The binder covered a mostly helical face of a PhoU domain-containing protein from Gammaproteobacteria, where hydrophobic side chains lay among charged and polar ones. It was a 74-residue minibinder that initially met this face mainly through its first and third helices.

Target sequence: MVEFRHLGDRVSRMVNTALDCFARYDANSALEVAHDDVIVDSEYGSAMRSLITYMMEDPRVISRVLNLLWALRALERIGDHAKNVAEHVVYLVKGMDIRHEDLADVADQLAGSDKHKS

Starting binder: DDDDSKEQTEDLKDVLAILDKLEPKVKKIIKPIKSDDKHGEGGKILDPLLFLLIFAKEFIKSALKDFEEEERDD

Co-folded model of the target and the binder:
């Protein structure tokens, strides 16, 4: 099942990239993960439609295909969580680079932070 | 026909091997975070990833078993 293989390969790349981002606090690759997640949604939809069509054409395969449907859903969720990990790294890095933010962003930060400075 | 079935199981086996390689990578990152607990949220973001990898592997294994049983029946 080519769609299943393509999804697996893409999700693997997303997880590896997200873990590298997390381990190194490297936000640069986070955009790659976000782009891949958009493609995961499309590939998941295509694979799901193919399996649904297969079951509609021959309902006797439904029990056999159910495990594939759950596996597809799990792969899609793995991609989504890889994106969440990459986004988390972006927030962590942005917090560490707060002293180099734009004036508008600094103003927002000062409004929240100055309330607690003494 | 039979070739198509073998290609389907080969693709499933390839994905299973990929997930088998990813699981220990995730575990290695989770272990230091849980023992340190500095961020408090790190385990919450990574634990679901590990569980989903395990679930995906188990469903793929079950699918492979179902396809192999069909081949023997025929």
């Amino acid at each position: 099942m080519v769609e299943f293989r393509h999804l697996g390969d893409r999700v693997s790349r997303m997880v590896n990239t997200a873990l590298d981002c997390f381990a190194r606090y490297d936000a640069n690759s986070a955009l790659e993960v976000a782009h891949d997640d958009v493609i995961v949604d499309s590939e998941y939809g295509s694979a799901m439609r193919s399996l649904i069509t297969y079951m509609m054409e021959d309902p006797r395969v439904i029990s056999r295909v159910l495990n594939l449907l759950w596996a597809l859903r799990a792969l899609e969720r793995i991609g989504d969580h890889a994106k969440n990990v990459a986004e988390h790294v972006v927030y962590l890095v942005k917090g560490m680079d707060i002293r180099h933010e734009d004036l508008a962003d600094v103003a927002d930060q000062l409004a929240g932070s100055d309330k607690h400075k003494s | 026909d039979d070739d198509d079935s073998k290609e389907q199981t080969e693709d499933l086996k390839d994905v299973l091997a990929i997930l088998d390689k990813l699981e220990p990578k995730v575990k290695k990152i989770i272990k230091p975070i849980k023992s340190d607990d500095k961020h408090g949220e790190g385990g919450k973001i990574l634990d679901p990833l590990l569980f989903l990898l395990i679930f995906a592997k188990e469903f793929i294994k079950s699918a492979l078993k179902d396809f192999e049983e069909e081949e023997r029946d025929d």

Every effect described here came from scoring a predicted structure of the interface, so both structures and outcomes were computed rather than measured. Each mutant was built on and compared with the parent, meaning the best design up to that point. All replacements were in the binder.

## Mutant 1

With L49K and F59L, predicted affinity fell sharply. In the parent's third helix, L49 had rested against target V15 and I78, and F59 against target W70 and A71. The mutant could not be placed reliably, leaving its contacts unknown. Burying a lysine charge among hydrophobic residues was a plausible cause, though it was not tested alone.

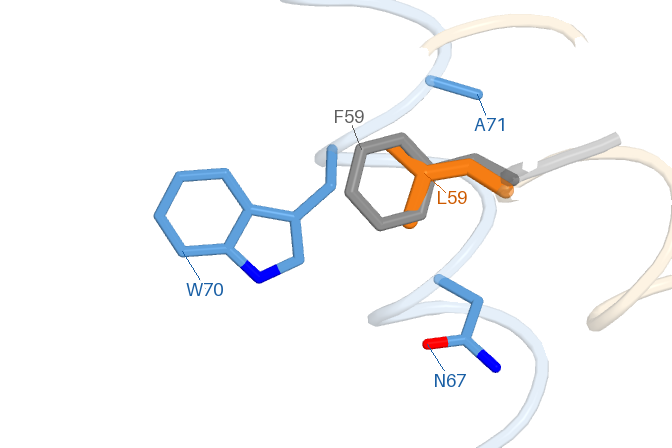
F59L near target N67, W70 and A71, with the old side chain gray, the new one orange and target residues blue. The close-ups each come from a single predicted structure, whose polar contacts are dashed; the discussion ignores those that don't recur across predictions.

## Mutant 2

D14H, K25R and G42S made predicted binding stronger. In the first helix, H14 traded aspartate's salt bridge to target R5 for hydrogen bonds to R5 and D9. R25 kept lysine's hydrogen bond to target N16, while also lying against L19 and forming a salt bridge with D20. In the third helix, S42 touched target F22 and hydrogen-bonded to H88, where glycine had made no lasting contact. Any of these could have contributed, and this mutant became the parent.

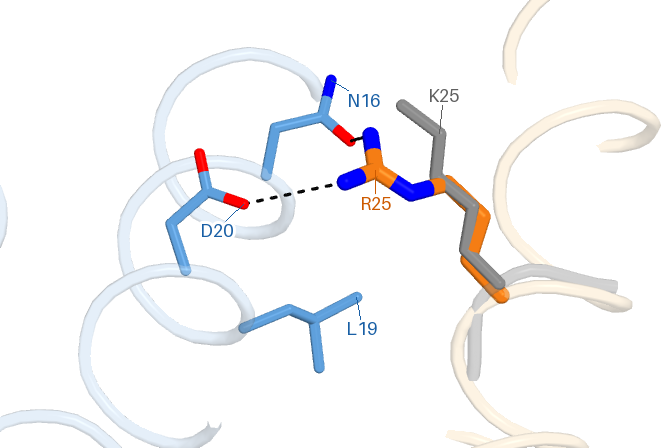
K25R beside target N16, L19 and D20.

## Mutant 3

F59A with I60V left predicted affinity about the same. Alanine still reached target W70 and A71, suggesting that the aromatic ring was dispensable. Valine only grazed target F4, which isoleucine had contacted more fully. The parent was kept.

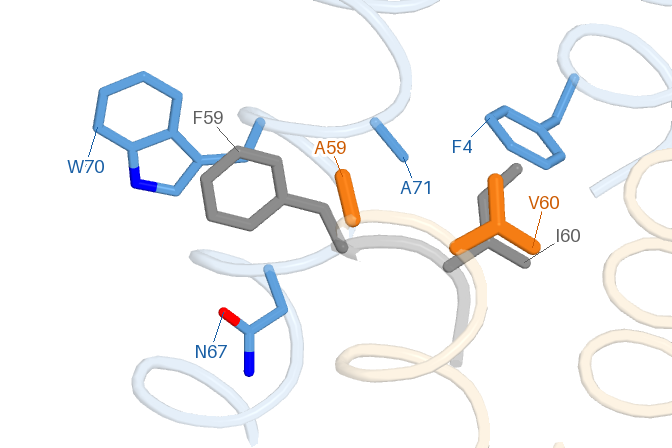
F59A and I60V with target F4, N67, W70 and A71.

## Mutant 4

The pair A56I and I60W was expected to hurt. I56 pressed on target A74 and I78, which alanine had only brushed, and W60 reached target A71 as well as F4. However, binder Q8 and D11 lost their hold on target M1. The added bulk may have shifted the binder, and both replacements were dropped.

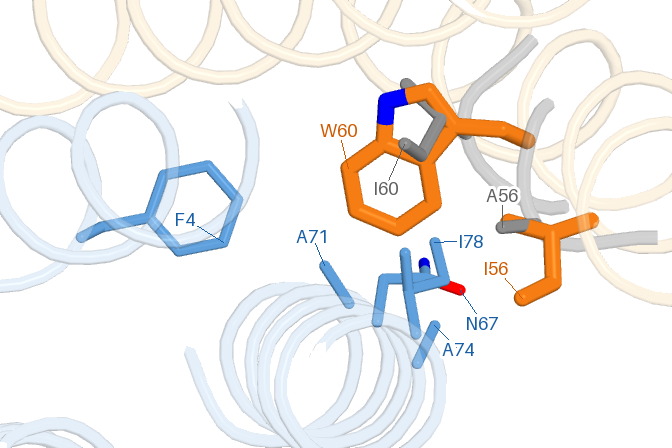
A56I and I60W near target F4, A71, A74 and I78, with the old binder overlaid on the new pose.

## Mutant 5

Predicted binding hardly changed with L12R, I18T, I60V and E70K, so the parent stayed. R12 retained target F4 but lost L68, T18 drew back from target D9 and S12, and V60 again only skimmed target F4. K70 lay against target R64 as glutamate had, despite the reversed charge. The thinner contacts carried no evident net cost.

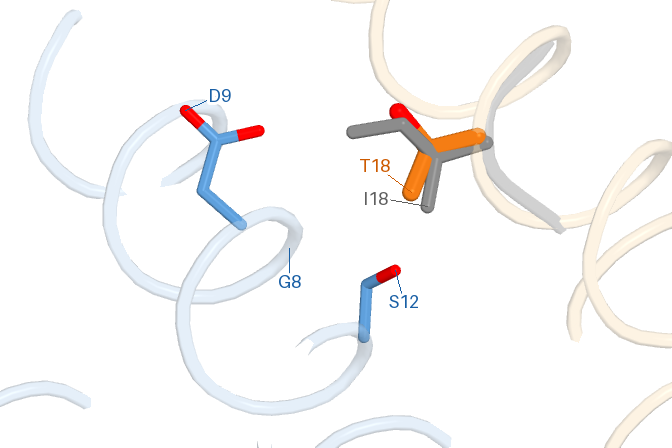
I18T facing target G8, D9 and S12.

## Mutant 6

Predicted affinity decreased with E7D and L46D, and neither was kept. E7 had scarcely reached target M1, whereas L46 had sat against target F22 and V85. Neither aspartate made a lasting contact, and nearby binder residues S42 and I45 lost packing too. A carboxylate facing a hydrophobic patch seemed the likelier problem.

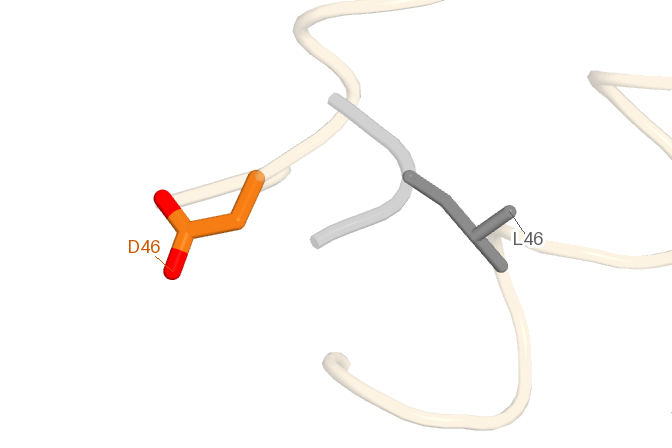
L46D, with the old binder overlaid on the new pose and no target residue close enough to draw.

## Mutant 7

Together, E7N, D11E, L22R and D66E were computed to be unfavorable. N7 stayed clear of the target. E11 kept the salt bridge to target R5 but lost the backbone hydrogen bonds to M1 and V2. R22 added hydrogen bonds to target S12, and E66 to target S63 and R64. These may not have repaid the cost of putting a charge beside target V15, where leucine had been. The parent remained.

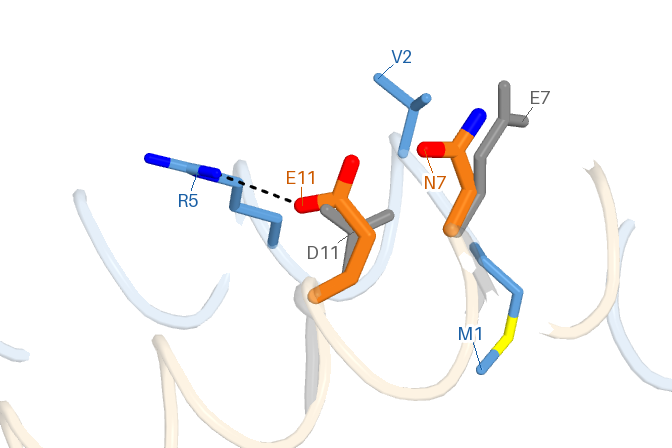
D11E and E7N near target M1, V2 and R5.

## Mutant 8

D11E, I18M and E70M were computed to be roughly neutral and were not adopted. The methionines preserved the old packing, M18 on target D9 and S12, and M70 on target R64. E11 gave up the same backbone bonds as before, which suggested that other replacements explained the decline in mutant 7.

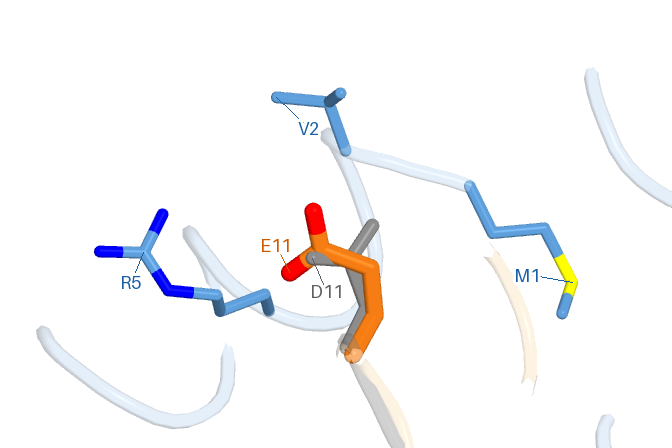
D11E beside target M1, V2 and R5.

## Mutant 9

Predicted affinity rose with P48T and F67V, giving a new parent. Both third-helix positions kept their target partners, H81 for T48 and R64 for V67. Elsewhere, binder Q8 gained a hydrogen bond to target R64 and binder F55 met target W70, while binder D66 and E70 lost packing on R64. Removing a proline may have eased the helix, but the contacts gave no clear explanation.

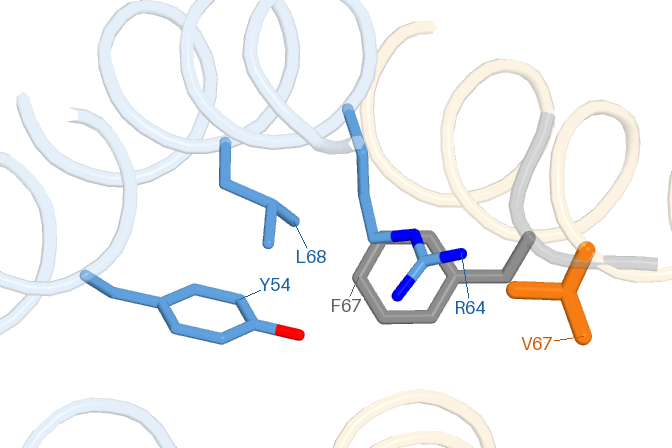
F67V near target Y54, R64 and L68.

## Mutant 10

D20N, L53I and F55I brought no real change in predicted affinity, and none was carried forward here. Binder position 20 stayed off the interface, and I53 met target I78 just as leucine had. I55 lost phenylalanine's contact with target W70 and only brushed A74, so that ring also appeared optional.

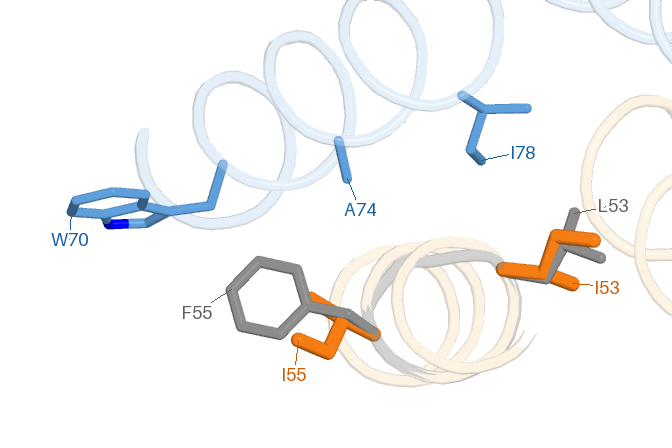
F55I and L53I with target W70, A74 and I78.

## Mutant 11

The combination of Q8L, I18L, L53I and A56G was expected to help, and it became the parent. Q8 had touched target M1 and hydrogen-bonded to Y54 and R64, whereas leucine settled against target L68. L18 and I53 kept their partners, and G56 only grazed target A74. Binder V15 and L19 gained contacts with target L75 and I78, respectively. Closer hydrophobic packing was a reasonable explanation, though no single replacement could be credited.

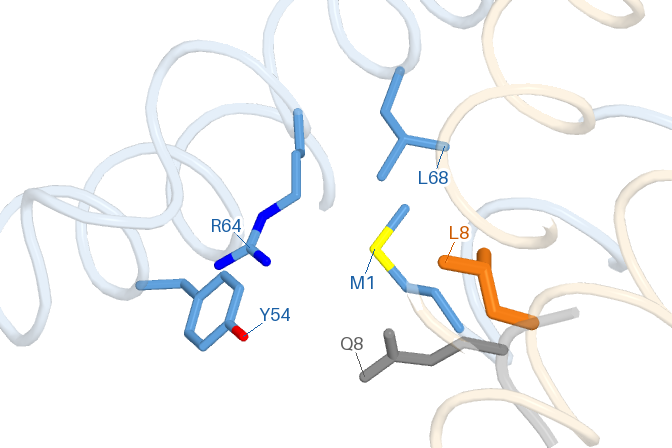
Q8L among target M1, Y54, R64 and L68.

## Mutant 12

Predicted binding was weaker with L49I and L52E, which were discarded. I49 touched target H81 instead of V15. E52 formed a salt bridge with target R77 but lost leucine's contact with H81, and it placed a charge against hydrophobic I78. The ion pair apparently did not make up for the altered packing.

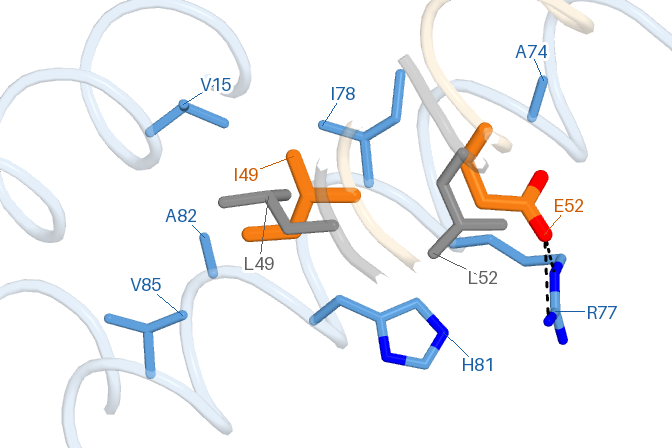
L52E and L49I near target V15, R77, I78 and H81.

## Mutant 13

E7D and L49V lowered predicted affinity, leaving the parent in place. Binder position 7 remained marginal, brushing target M1 instead of V2. Like isoleucine, V49 switched from target V15 to H81, and binder L19 also lost target I78. Beta-branched side chains seemed to lack leucine's reach here, although a cost from E7D could not be excluded.

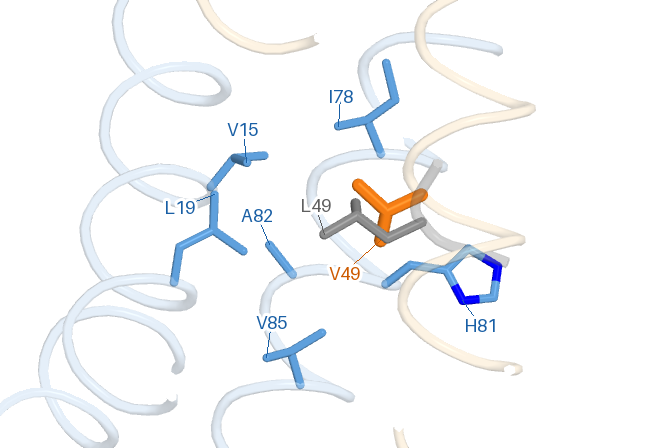
L49V with target V15, I78 and H81.

## Mutant 14

L8V, R25Q, L49F and D66P were computed to be strongly unfavorable, and all were dropped. V8 moved from target L68 to M1. Q25 lost arginine's bonds to target N16 and D20. P66 lost the hydrogen bond to target N67 and may have disturbed the third helix. F49 spread across target V15, I78, H81, A82 and V85, but this wider contact did not rescue the mutant and may have crowded the site.

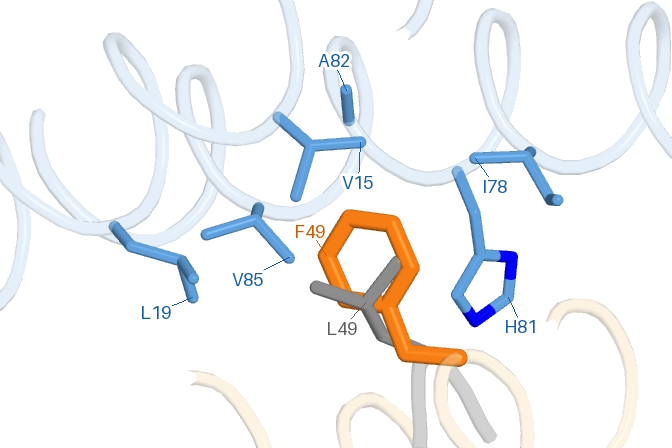
L49F among target V15, I78, H81, A82 and V85.

## Mutant 15

With E10K and F59A, predicted binding was essentially unchanged, and the parent was retained. E10 had only brushed target R5, and lysine made no lasting contact. A59 kept target A71 but lost W70, again suggesting little need for a large side chain there.

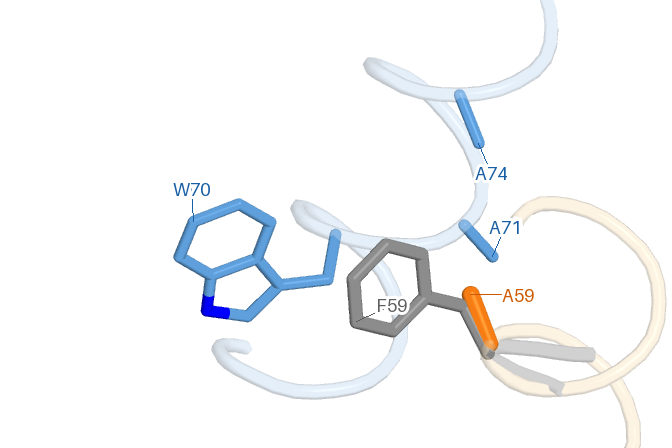
F59A beside target W70, A71 and A74.

## Mutant 16

H14K, L18F and A63V decreased predicted affinity and were set aside. K14 still lay against target R5, now like charge against like, but lacked histidine's hydrogen bonds to R5 and D9. F18 added target G8 to its contacts, and V63 kept target N67 and L68. Binder L19 lost target I78 and binder D66 lost its bond to target N67, so extra bulk may have added to the cost.

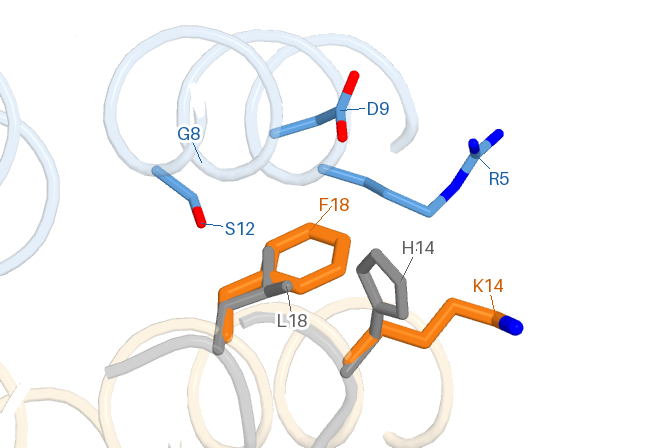
L18F and H14K facing target R5, G8, D9 and S12.

## Mutant 17

Predicted affinity held steady with H39S, F59P and S62K, so the parent stayed. Position 39, in the binder's second helix, had no lasting target contact before or after. P59 still met target W70 and A71, and K62 met target N67 as serine had, consistent with a permissive stretch of interface.

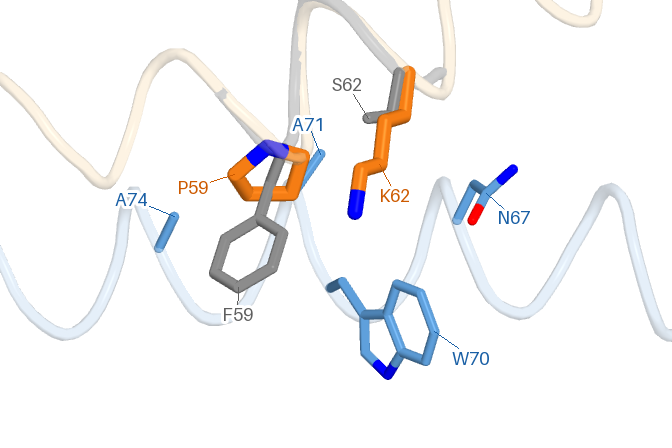
F59P and S62K near target N67, W70, A71 and A74.

## The resulting design

Mutant 11 was the best overall, with a confidently modelled interface and much stronger predicted binding than the starting binder. It carried Q8L, D14H, I18L, K25R, G42S, P48T, L53I, A56G and F67V.

Final binder: DDDDSKELTEDLKHVLALLDKLEPRVKKIIKPIKSDDKHGESGKILDTLLFLIIFGKEFIKSALKDVEEEERDD

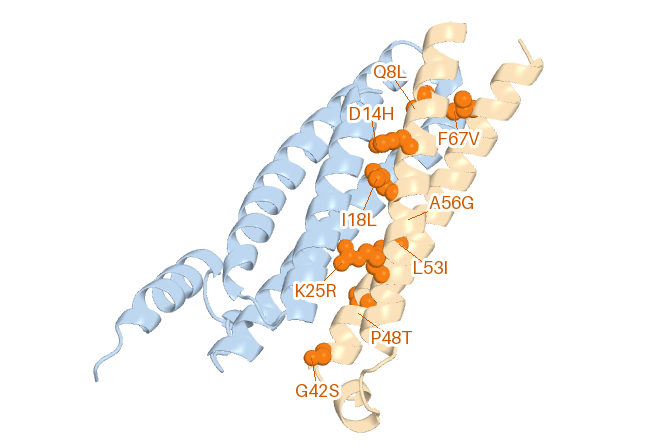
The final complex, with the target pale blue, the binder pale orange and side chains that differ from the start as orange spheres.

## What the predictions favored

The predictions favored medium-sized hydrophobic side chains over the target's nonpolar patches, although replacements came in groups and individual roles remained inferences. Binder L22 and L49 covered target V15, L46 covered F22, and L19, L52 and I53 surrounded I78. Binder L8, L12, V15 and I60 covered the region around target F4 and L68. Leucine looked especially well suited to position 49, since every mutant that replaced it had weaker predicted binding.

Around these patches, the favored polar residues had specific partners: binder H14 with target R5 and D9, R25 with N16 and D20, S42 with H88, and D66 with N67. An acidic side chain at binder position 11 paired with target R5. Binder positions 55, 59, 62 and 70 appeared tolerant of substitution.

The features to avoid, as far as the predictions showed, were charges at binder positions 22, 46, 49 and 52, added bulk at 56 and 60 together, and replacements that gave up the hydrogen bonds at 14, 25 or 66.